Q: The target is the sulfurtransferase TusA from Alphaproteobacteria: MTQEAETLDALGLLCPLPVLKARKRLKAMPAGSLLRVLADDPAAIVDVPHFCSESGHELIGMEEAADHHVYLIRKNGGT

The starting antibody Fv, numbered sequentially along each chain, is: VH: QVQLQQSGPELVRPGVSVKISCKGSGYTFTDSYIHWVKQSHAESLEWIGVIVPEGGVTNYNQKFKDKATMTVDISSSTAYLELARLTSEDSAIYYCARQERYEIPLDYWGQGTLVTVSS VL: DIVMTQTPKFLLVSAGDKVTITCKASQSVEDALTWYQQKPGQSPKLLIYYSSDRYTGVPDRFTGSGYGTDFTFTISTVQAEDLAVYFCQQSFRSPATFGGGTKVEIK

A model of the two together, with the target as the first chain:
Amino acid sequence: MTQEAETLDALGLLCPLPVLKARKRLKAMPAGSLLRVLADDPAAIVDVPHFCSESGHELIGMEEAADHHVYLIRKNGGT
Amino acid sequence: QVQLQQSGPELVRPGVSVKISCKGSGYTFTDSYIHWVKQSHAESLEWIGVIVPEGGVTNYNQKFKDKATMTVDISSSTAYLELARLTSEDSAIYYCARQERYEIPLDYWGQGTLVTVSS
Amino acid sequence: DIVMTQTPKFLLVSAGDKVTITCKASQSVEDALTWYQQKPGQSPKLLIYYSSDRYTGVPDRFTGSGYGTDFTFTISTVQAEDLAVYFCQQSFRSPATFGGGTKVEIK
């Protein structure tokens, strides 16, 4: 079942902006909700998982598209 | 103390390659990114690119993608910039600079490496 | 590429004067704008990041402001040690372009 996710378009943004914008957006979101982040900066491949680990948000998935990645994050996805 | 120590000046002939080193100390090398910047003269700074030591991931200024290669050696906390097929237009000071992962851009800079390409 | 137009190119001022430097971006960079100081013979040094955030240890006389395309850097009361070239840089989009610099000299 697909849960409705808020989308953050971070295409074209240079590191660390995709993570900084995701952090800010997640602060305003309810626990358990989903954020979909679009980013093409190669650093995001390393930064997004690292940010989720440090912050306690859950990285649900990382999907590679033709010219970018899509990161699906659940706010406070830990217990 | 955070420090970025670069290799010494290079005087080279056209057509050769040079590899500049940038050793980080006083911090966890994998917690930050390394940027490379070219200074051709006092009022000309150009961004070459950024490398993430964790995983070796790079983002190049397209202007430099056929000129420059950025690499890292995590075990020695050292970043490298290799410049290929040098011409007189590559004569410049090359800096490495640290970006703390999520927060502060380019807060520490190396001392610069002068590259002089003689004709 | 986003072009950063920095003005003026040169300032000759007296100690105690107010210095104002501007950078204009060819398209919005939001607040991803940084100001550096480069003293003679030295590497660039970070002063202001994210348009207005002063880096640790940077004196209060250095301030920055702006959002989008128009950015201002100010030295409220310039001092002899502020003799340097000042640069802006956008880090919103690759490549992270610099302004052309402003040389500040103190009489």

A: All structures and binding effects here are computed, not measured, and may be mistaken.

Q: VL A96 in CDR-L3 grazes target L14. Judge the A96S variant: does predicted binding drop?

A: No, it climbs, and this becomes the parent sequence. Serine still only grazes L14, but VH Q99 gains a hydrogen bond to the target's C15 backbone, VH Y102 bonds to target E54, and VH I104 meets target P16. VH Y33 and W47 lose some packing. The benefit may come indirectly, from CDR-H3 settling differently.

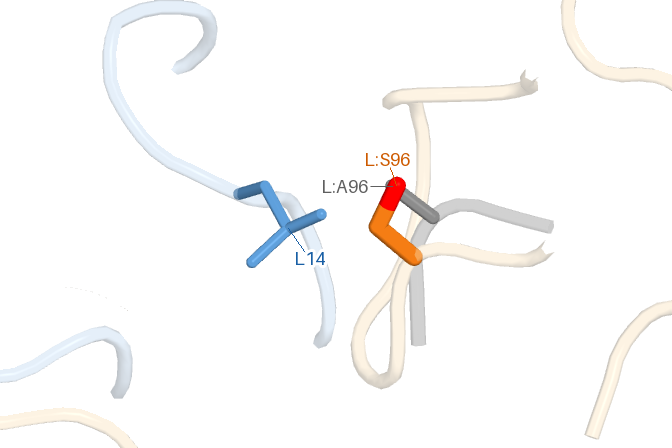
VL A96S beside target L14, with the old side chain gray, the new one orange and the target blue. Dashes in these pictures mark polar contacts in a single prediction; the text goes by what most predictions agree on, which may be fewer bonds.

Q: VH N59 in CDR-H2 hydrogen-bonds to target D41 and rests against P42. Should N59H go into the affinity-maturation round?

A: No; it seems to undermine predicted binding. Histidine keeps both contacts, but VH Y102 loses its bond to target E54 and VH I104 leaves target P16. The larger ring may shift the fit.

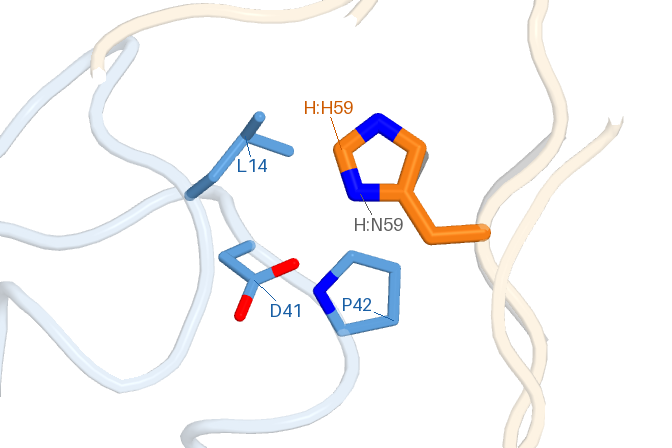
VH N59H with target L14, D41 and P42.

Q: VL Y50 in CDR-L2 brushes target L20. Would the Y50F variant bind better or worse than the parent sequence?

A: Neither; it is predicted to be about the same, so tyrosine stays. Phenylalanine brushes L20 too, suggesting that the hydroxyl contributes little.

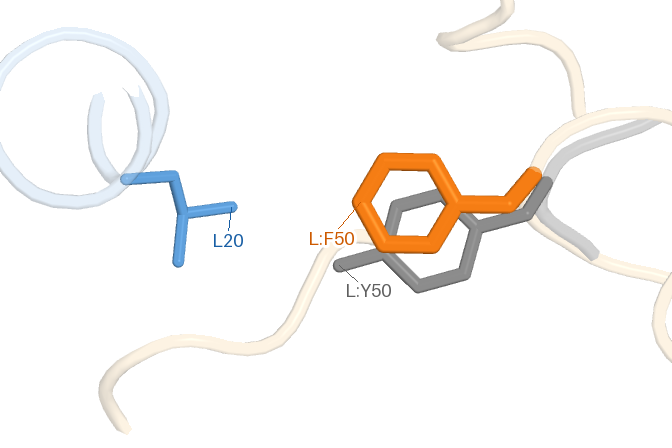
VL Y50F near target L20.

Q: VL A32 in CDR-L1 has no steady contact, while VL S94 touches target L14 and bonds backbone to backbone with G12. Judge A32V with S94G: does predicted binding drop?

A: No, it climbs, and both mutations join the parent sequence. Valine reaches target L17, while glycine keeps the G12 bond but gives up L14. VH Y33 and I104 also gain packing. Covering the hydrophobic L17 plausibly helps, though neither mutation is tested alone.

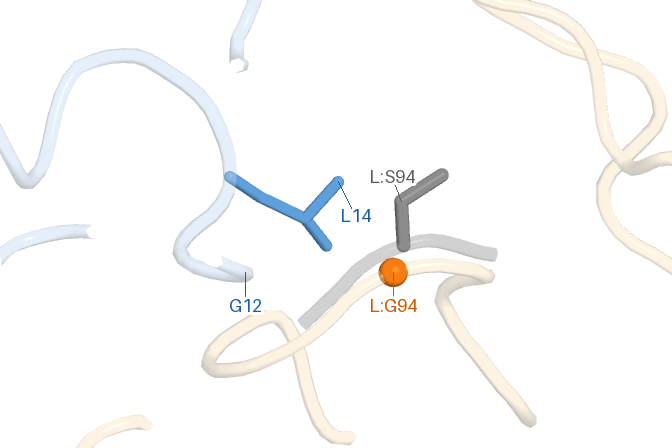
VL S94G with target G12 and L14.

Q: VL G94 now offers just that backbone bond to target G12. Should G94Y go into the maturation round?

A: Optional; predicted binding seems unaffected, and glycine stays. Tyrosine keeps the bond and leans on target L14, while VH Y102 loses its bond to target E54. The backbone probably matters more here than the side chain.

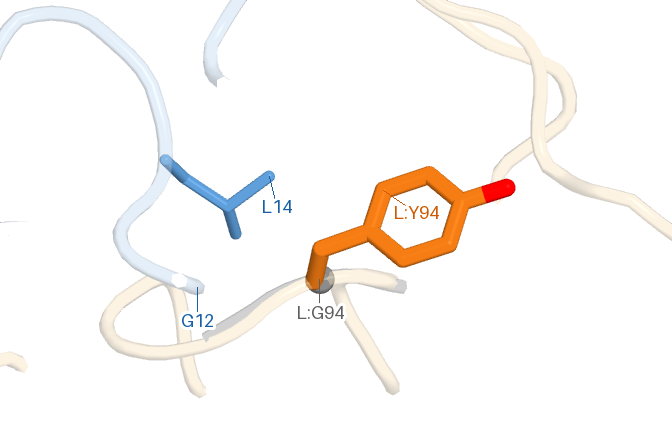
VL G94Y with target G12 and L14.

Q: VH Y33 touches target C15 and hydrogen-bonds to D47, and VH R101 contacts H50 and salt-bridges to D47. VL R93 engages target L11 and L13, and VL G94 bonds to G12. How would VH Y33W and R101N with VL R93G and G94W compare with the parent sequence?

A: Far worse, by prediction. The model cannot place this variant with confidence, so its contacts are unknown. Replacing both partners of target D47 could be costly, but no mutation can be singled out.

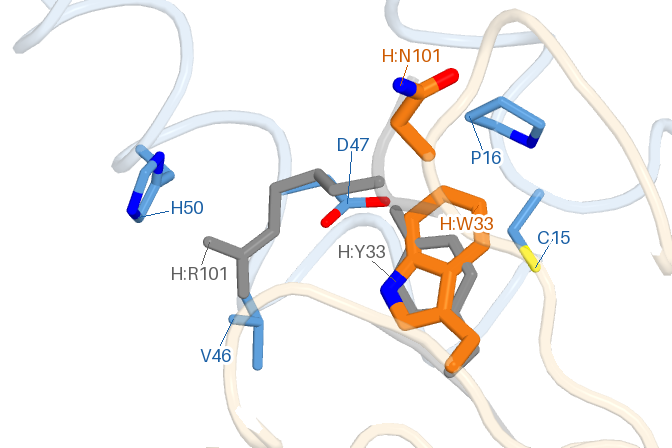
VH Y33W and R101N laid onto the earlier design's pose, with target C15, P16, V46, D47 and H50.

Q: VL P95 makes only glancing contact with target L14. Judge P95L: does predicted binding drop?

A: Yes, it drops sharply. Leucine's contact is just as faint, and VH Q99 loses its bond to the target's C15 backbone. Proline restricts the backbone, so it probably holds CDR-L3 in a useful shape.

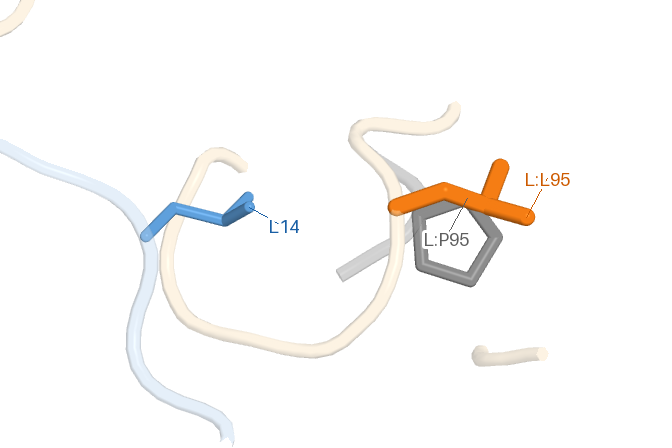
VL P95L near target L14.

Q: VH Y33 contacts target C15 and D47, VH V57 rests on target P42, and VH E100 and P105 have no steady contacts. Should Y33R, V57Y, E100K and P105E go into the round together?

A: Yes; they seem to boost predicted binding, and all enter the parent sequence. R33 forms a salt bridge with target D47, and Y57 spreads across target P42, I45 and V46. K100 and E105 make no lasting contact, and VH I104 slips off target L17 and L20. A positive charge should suit the acidic D47, but the gain belongs to the set.

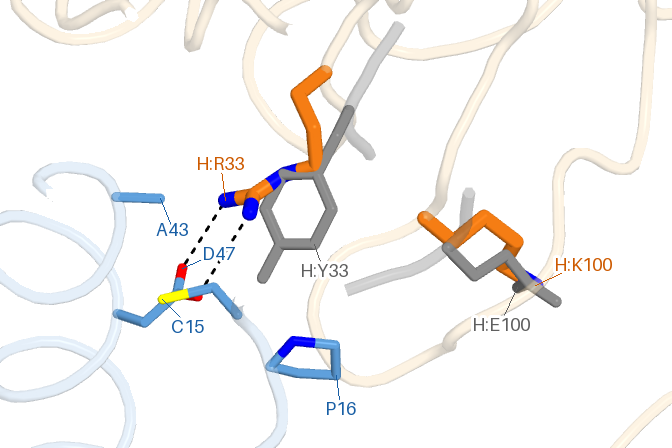
VH Y33R and E100K with target C15, P16, A43 and D47.

Q: VL E30 salt-bridges to target K21. VL F92 lies against target L13 and L17 and bonds backbone to backbone with L14. Would E30Y with F92L bind better or worse?

A: Neither; the prediction is about the same, and the parent sequence stands. Leucine preserves the contacts of F92, so an aromatic ring seems unnecessary. The K21 bridge and the bond from VL G94 to target G12 disappear without evident net cost.

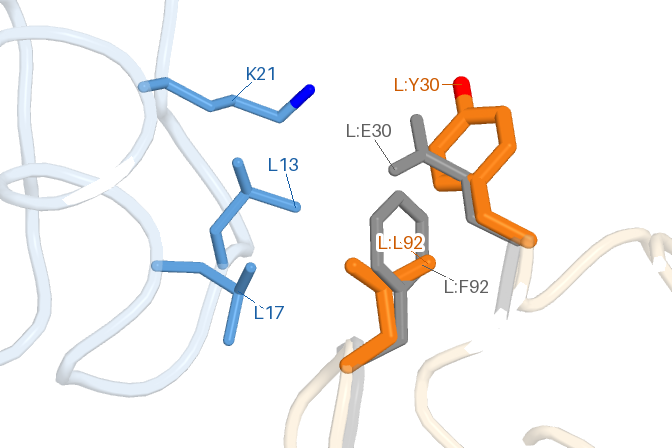
VL F92L and E30Y with target L13, L17 and K21.

Q: VH V52 touches target A43 and V46. VH Y102 lies against target V19, F51 and E54, bonding to E54 and the F51 backbone. VL F92 covers target L13 and L17, and VL S96 grazes L14. Judge VH V52A and Y102M with VL F92G and S96F: does predicted binding drop?

A: Yes, it drops. A52 and G92 retain only faint contacts. M102 reaches target V19 and L20 but loses the hydrogen bonds, and VH Q99 releases the target's C15 backbone. New packing around target L14, including by F96, apparently cannot offset these losses.

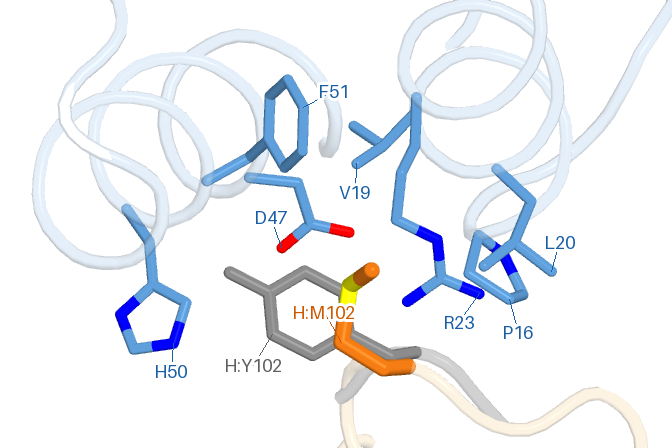
VH Y102M with target P16, V19, L20, R23, D47, H50 and F51.

Q: VH Y57 covers target P42, I45 and V46, and VH Y102 engages V19, F51 and E54. VL E30 pairs with target K21, and VL V32 touches L17. Should VH Y57I and Y102N with VL E30D and V32R go into the round?

A: No; they seem to undermine predicted binding severely. I57 and R32 keep their predecessors' contacts, but N102 only skims the target and the shorter D30 loses the salt bridge. Losing the tyrosine at 102 is a plausible cause, as is putting a charge beside hydrophobic L17.

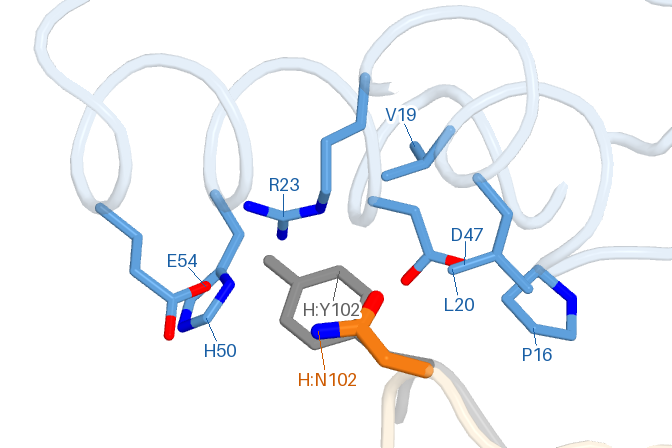
VH Y102N with target P16, V19, L20, R23, D47, H50 and E54.

Q: VH Y102 has those same contacts, and VH I104 sits against target P16. Would Y102I with I104F bind better or worse?

A: Worse than the parent sequence, in the prediction. Both new residues merely brush P16, and VH R101 loses its bridge to target D47. Hydrophobicity alone seems a poor substitute for tyrosine's reach and hydroxyl, though I104F may share the blame.

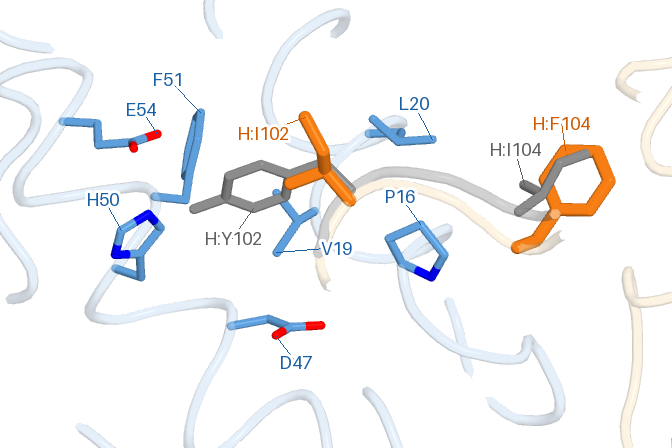
VH Y102I and I104F with target P16, V19, L20, D47, H50, F51 and E54.

Q: VL V32 rests against target L17. Judge V32I: does predicted binding drop?

A: No, it holds steady, and valine stays. Isoleucine makes the same contact, so its extra carbon apparently adds little.

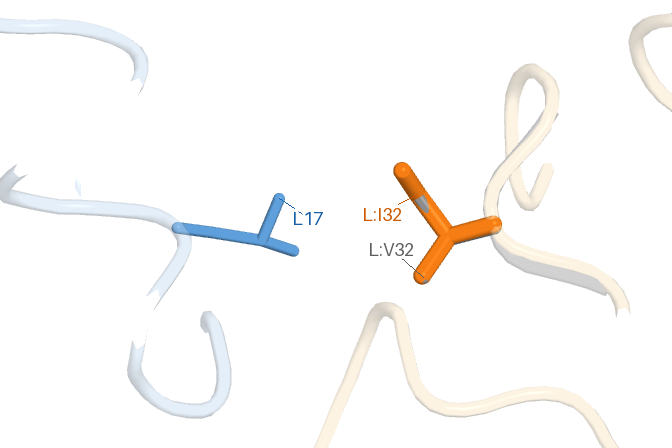
VL V32I beside target L17.

Q: VH T58 in CDR-H2 has only marginal contact with target P42. Should T58L go into the round?

A: Optional; predicted binding seems unaffected, and threonine stays. Leucine is equally peripheral. VH R101 loses its bridge to target D47, perhaps tolerably because VH R33 still pairs with that residue.

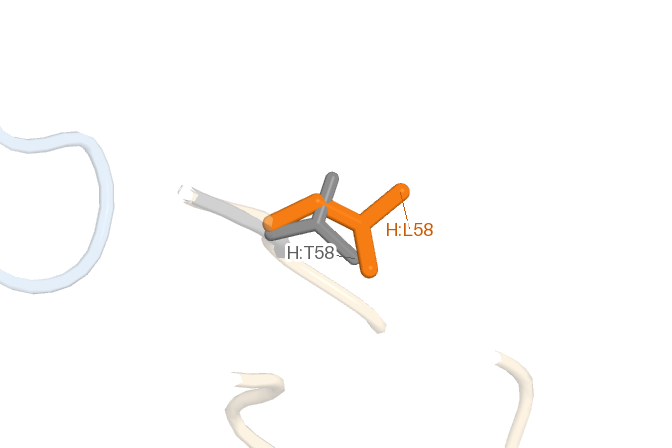
VH T58L, with no target residue close enough to draw.

Q: VH Y57 spans target P42, I45 and V46, and VL F92 engages target L13, L14 and L17. Would Y57V with F92Y bind better or worse?

A: Neither; it is modelled as about the same, so the parent sequence is unchanged. Y92 keeps the contacts of phenylalanine, V57 retains only P42, and VH Y102 loses its bond to target E54. The wider reach of Y57 seems dispensable, unless Y92 compensates.

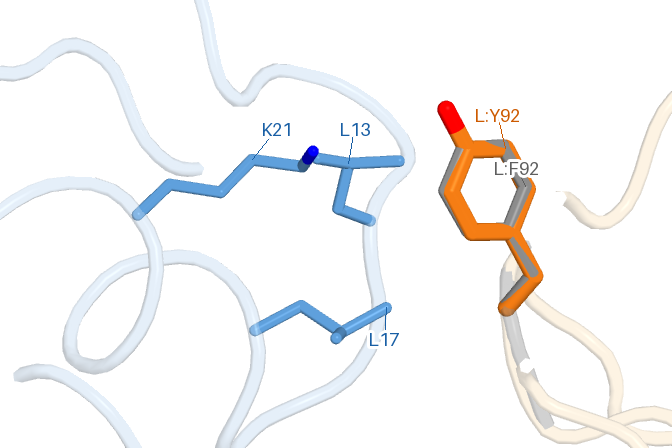
VL F92Y with target L13, L17 and K21.

Q: VL E30 forms its salt bridge with target K21. Judge E30L: does predicted binding drop?

A: No, it holds steady, and glutamate stays. Leucine only grazes K21. The bridge seems worth little, as is common when water competes for both charges.

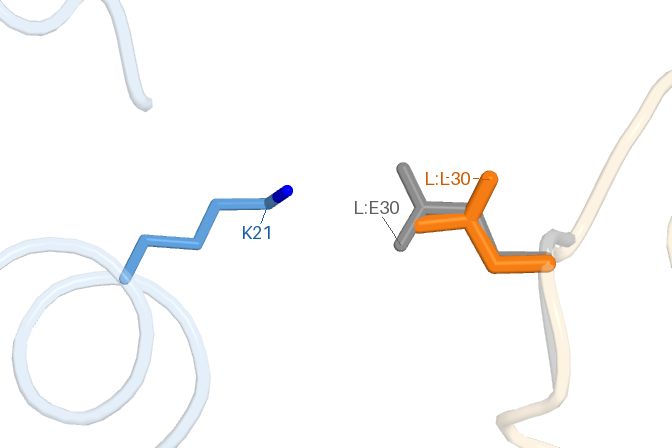
VL E30L near target K21.

Q: VH Y57 covers target P42, I45 and V46, and VH Q99 bonds to the C15 backbone. VL S91 skims target L14 and L17, and VL S96 skims L14. Should VH Y57A and Q99Y with VL S91R and S96N go into the round?

A: No; they seem to undermine predicted binding badly. A57 keeps only P42, and N96 still skims L14. Y99 and R91 both bond to the C15 backbone, and Y99 adds contact with target P16. These contacts don't explain so large a fall, though bulky residues may crowd this target loop.

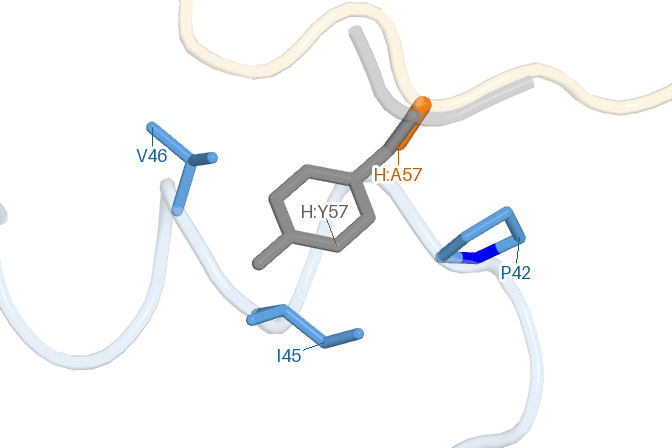
VH Y57A with target P42, I45 and V46.

Q: VH T58 lies just within reach of target P42. Would T58K bind better or worse?

A: Neither; it is expected to be about the same, and threonine stays. Lysine hardly reaches P42 either, so this position seems to contribute little.

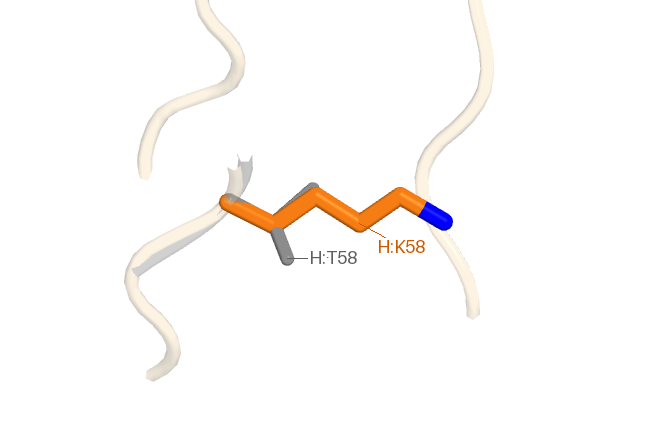
VH T58K, with no target residue near enough to show.

Q: Which design is best overall?

A: The one carrying VH Y33R, V57Y, E100K and P105E with VL A32V, S94G and A96S. Its modelled interface is confident, and it is predicted to bind far better than the start.

Its sequence is: VH: QVQLQQSGPELVRPGVSVKISCKGSGYTFTDSRIHWVKQSHAESLEWIGVIVPEGGYTNYNQKFKDKATMTVDISSSTAYLELARLTSEDSAIYYCARQKRYEIELDYWGQGTLVTVSS VL: DIVMTQTPKFLLVSAGDKVTITCKASQSVEDVLTWYQQKPGQSPKLLIYYSSDRYTGVPDRFTGSGYGTDFTFTISTVQAEDLAVYFCQQSFRGPSTFGGGTKVEIK

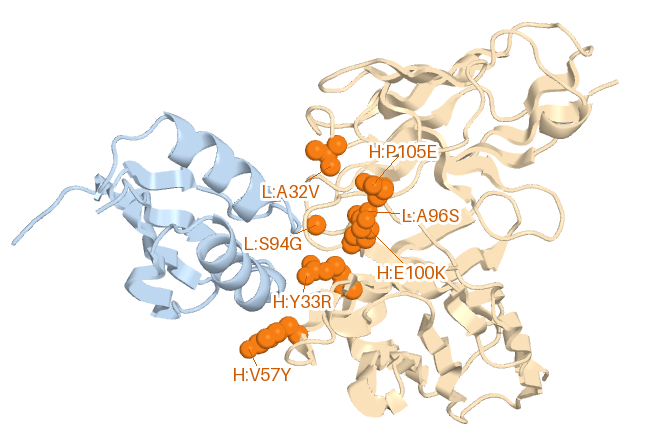
The final complex, with the target pale blue, the binder pale orange and side chains that differ from the start as orange spheres.

Q: What does this target want from a binder?

A: On the target's helical face, the predictions favor polar partners for D47, here VH R33 and R101, and a tyrosine at VH 102 reaching V19, F51 and E54. Every variant replacing that tyrosine fares worse, although each carries other mutations. VH V52 and Y57 cover the hydrophobic patch around target P42 and V46, with some latitude at 57, while asparagine is preferred over histidine at VH 59, beside target D41.

Along the target's L11 to L17 stretch, they favor backbone hydrogen bonds from VH Q99 and VL 92 to 94, proline at VL 95 and serine at VL 96. Target L13 and L17 suit hydrophobic side chains: phenylalanine, leucine or tyrosine at VL 92, and valine or isoleucine at VL 32. VL 30, VL 50 and VH 58 show little preference in single substitutions.

The predictions argue against replacing VL P95 and, less certainly, against stripping target D47 of its partners, shrinking hydrophobic contacts, placing charge against L17 or crowding the loop around C15.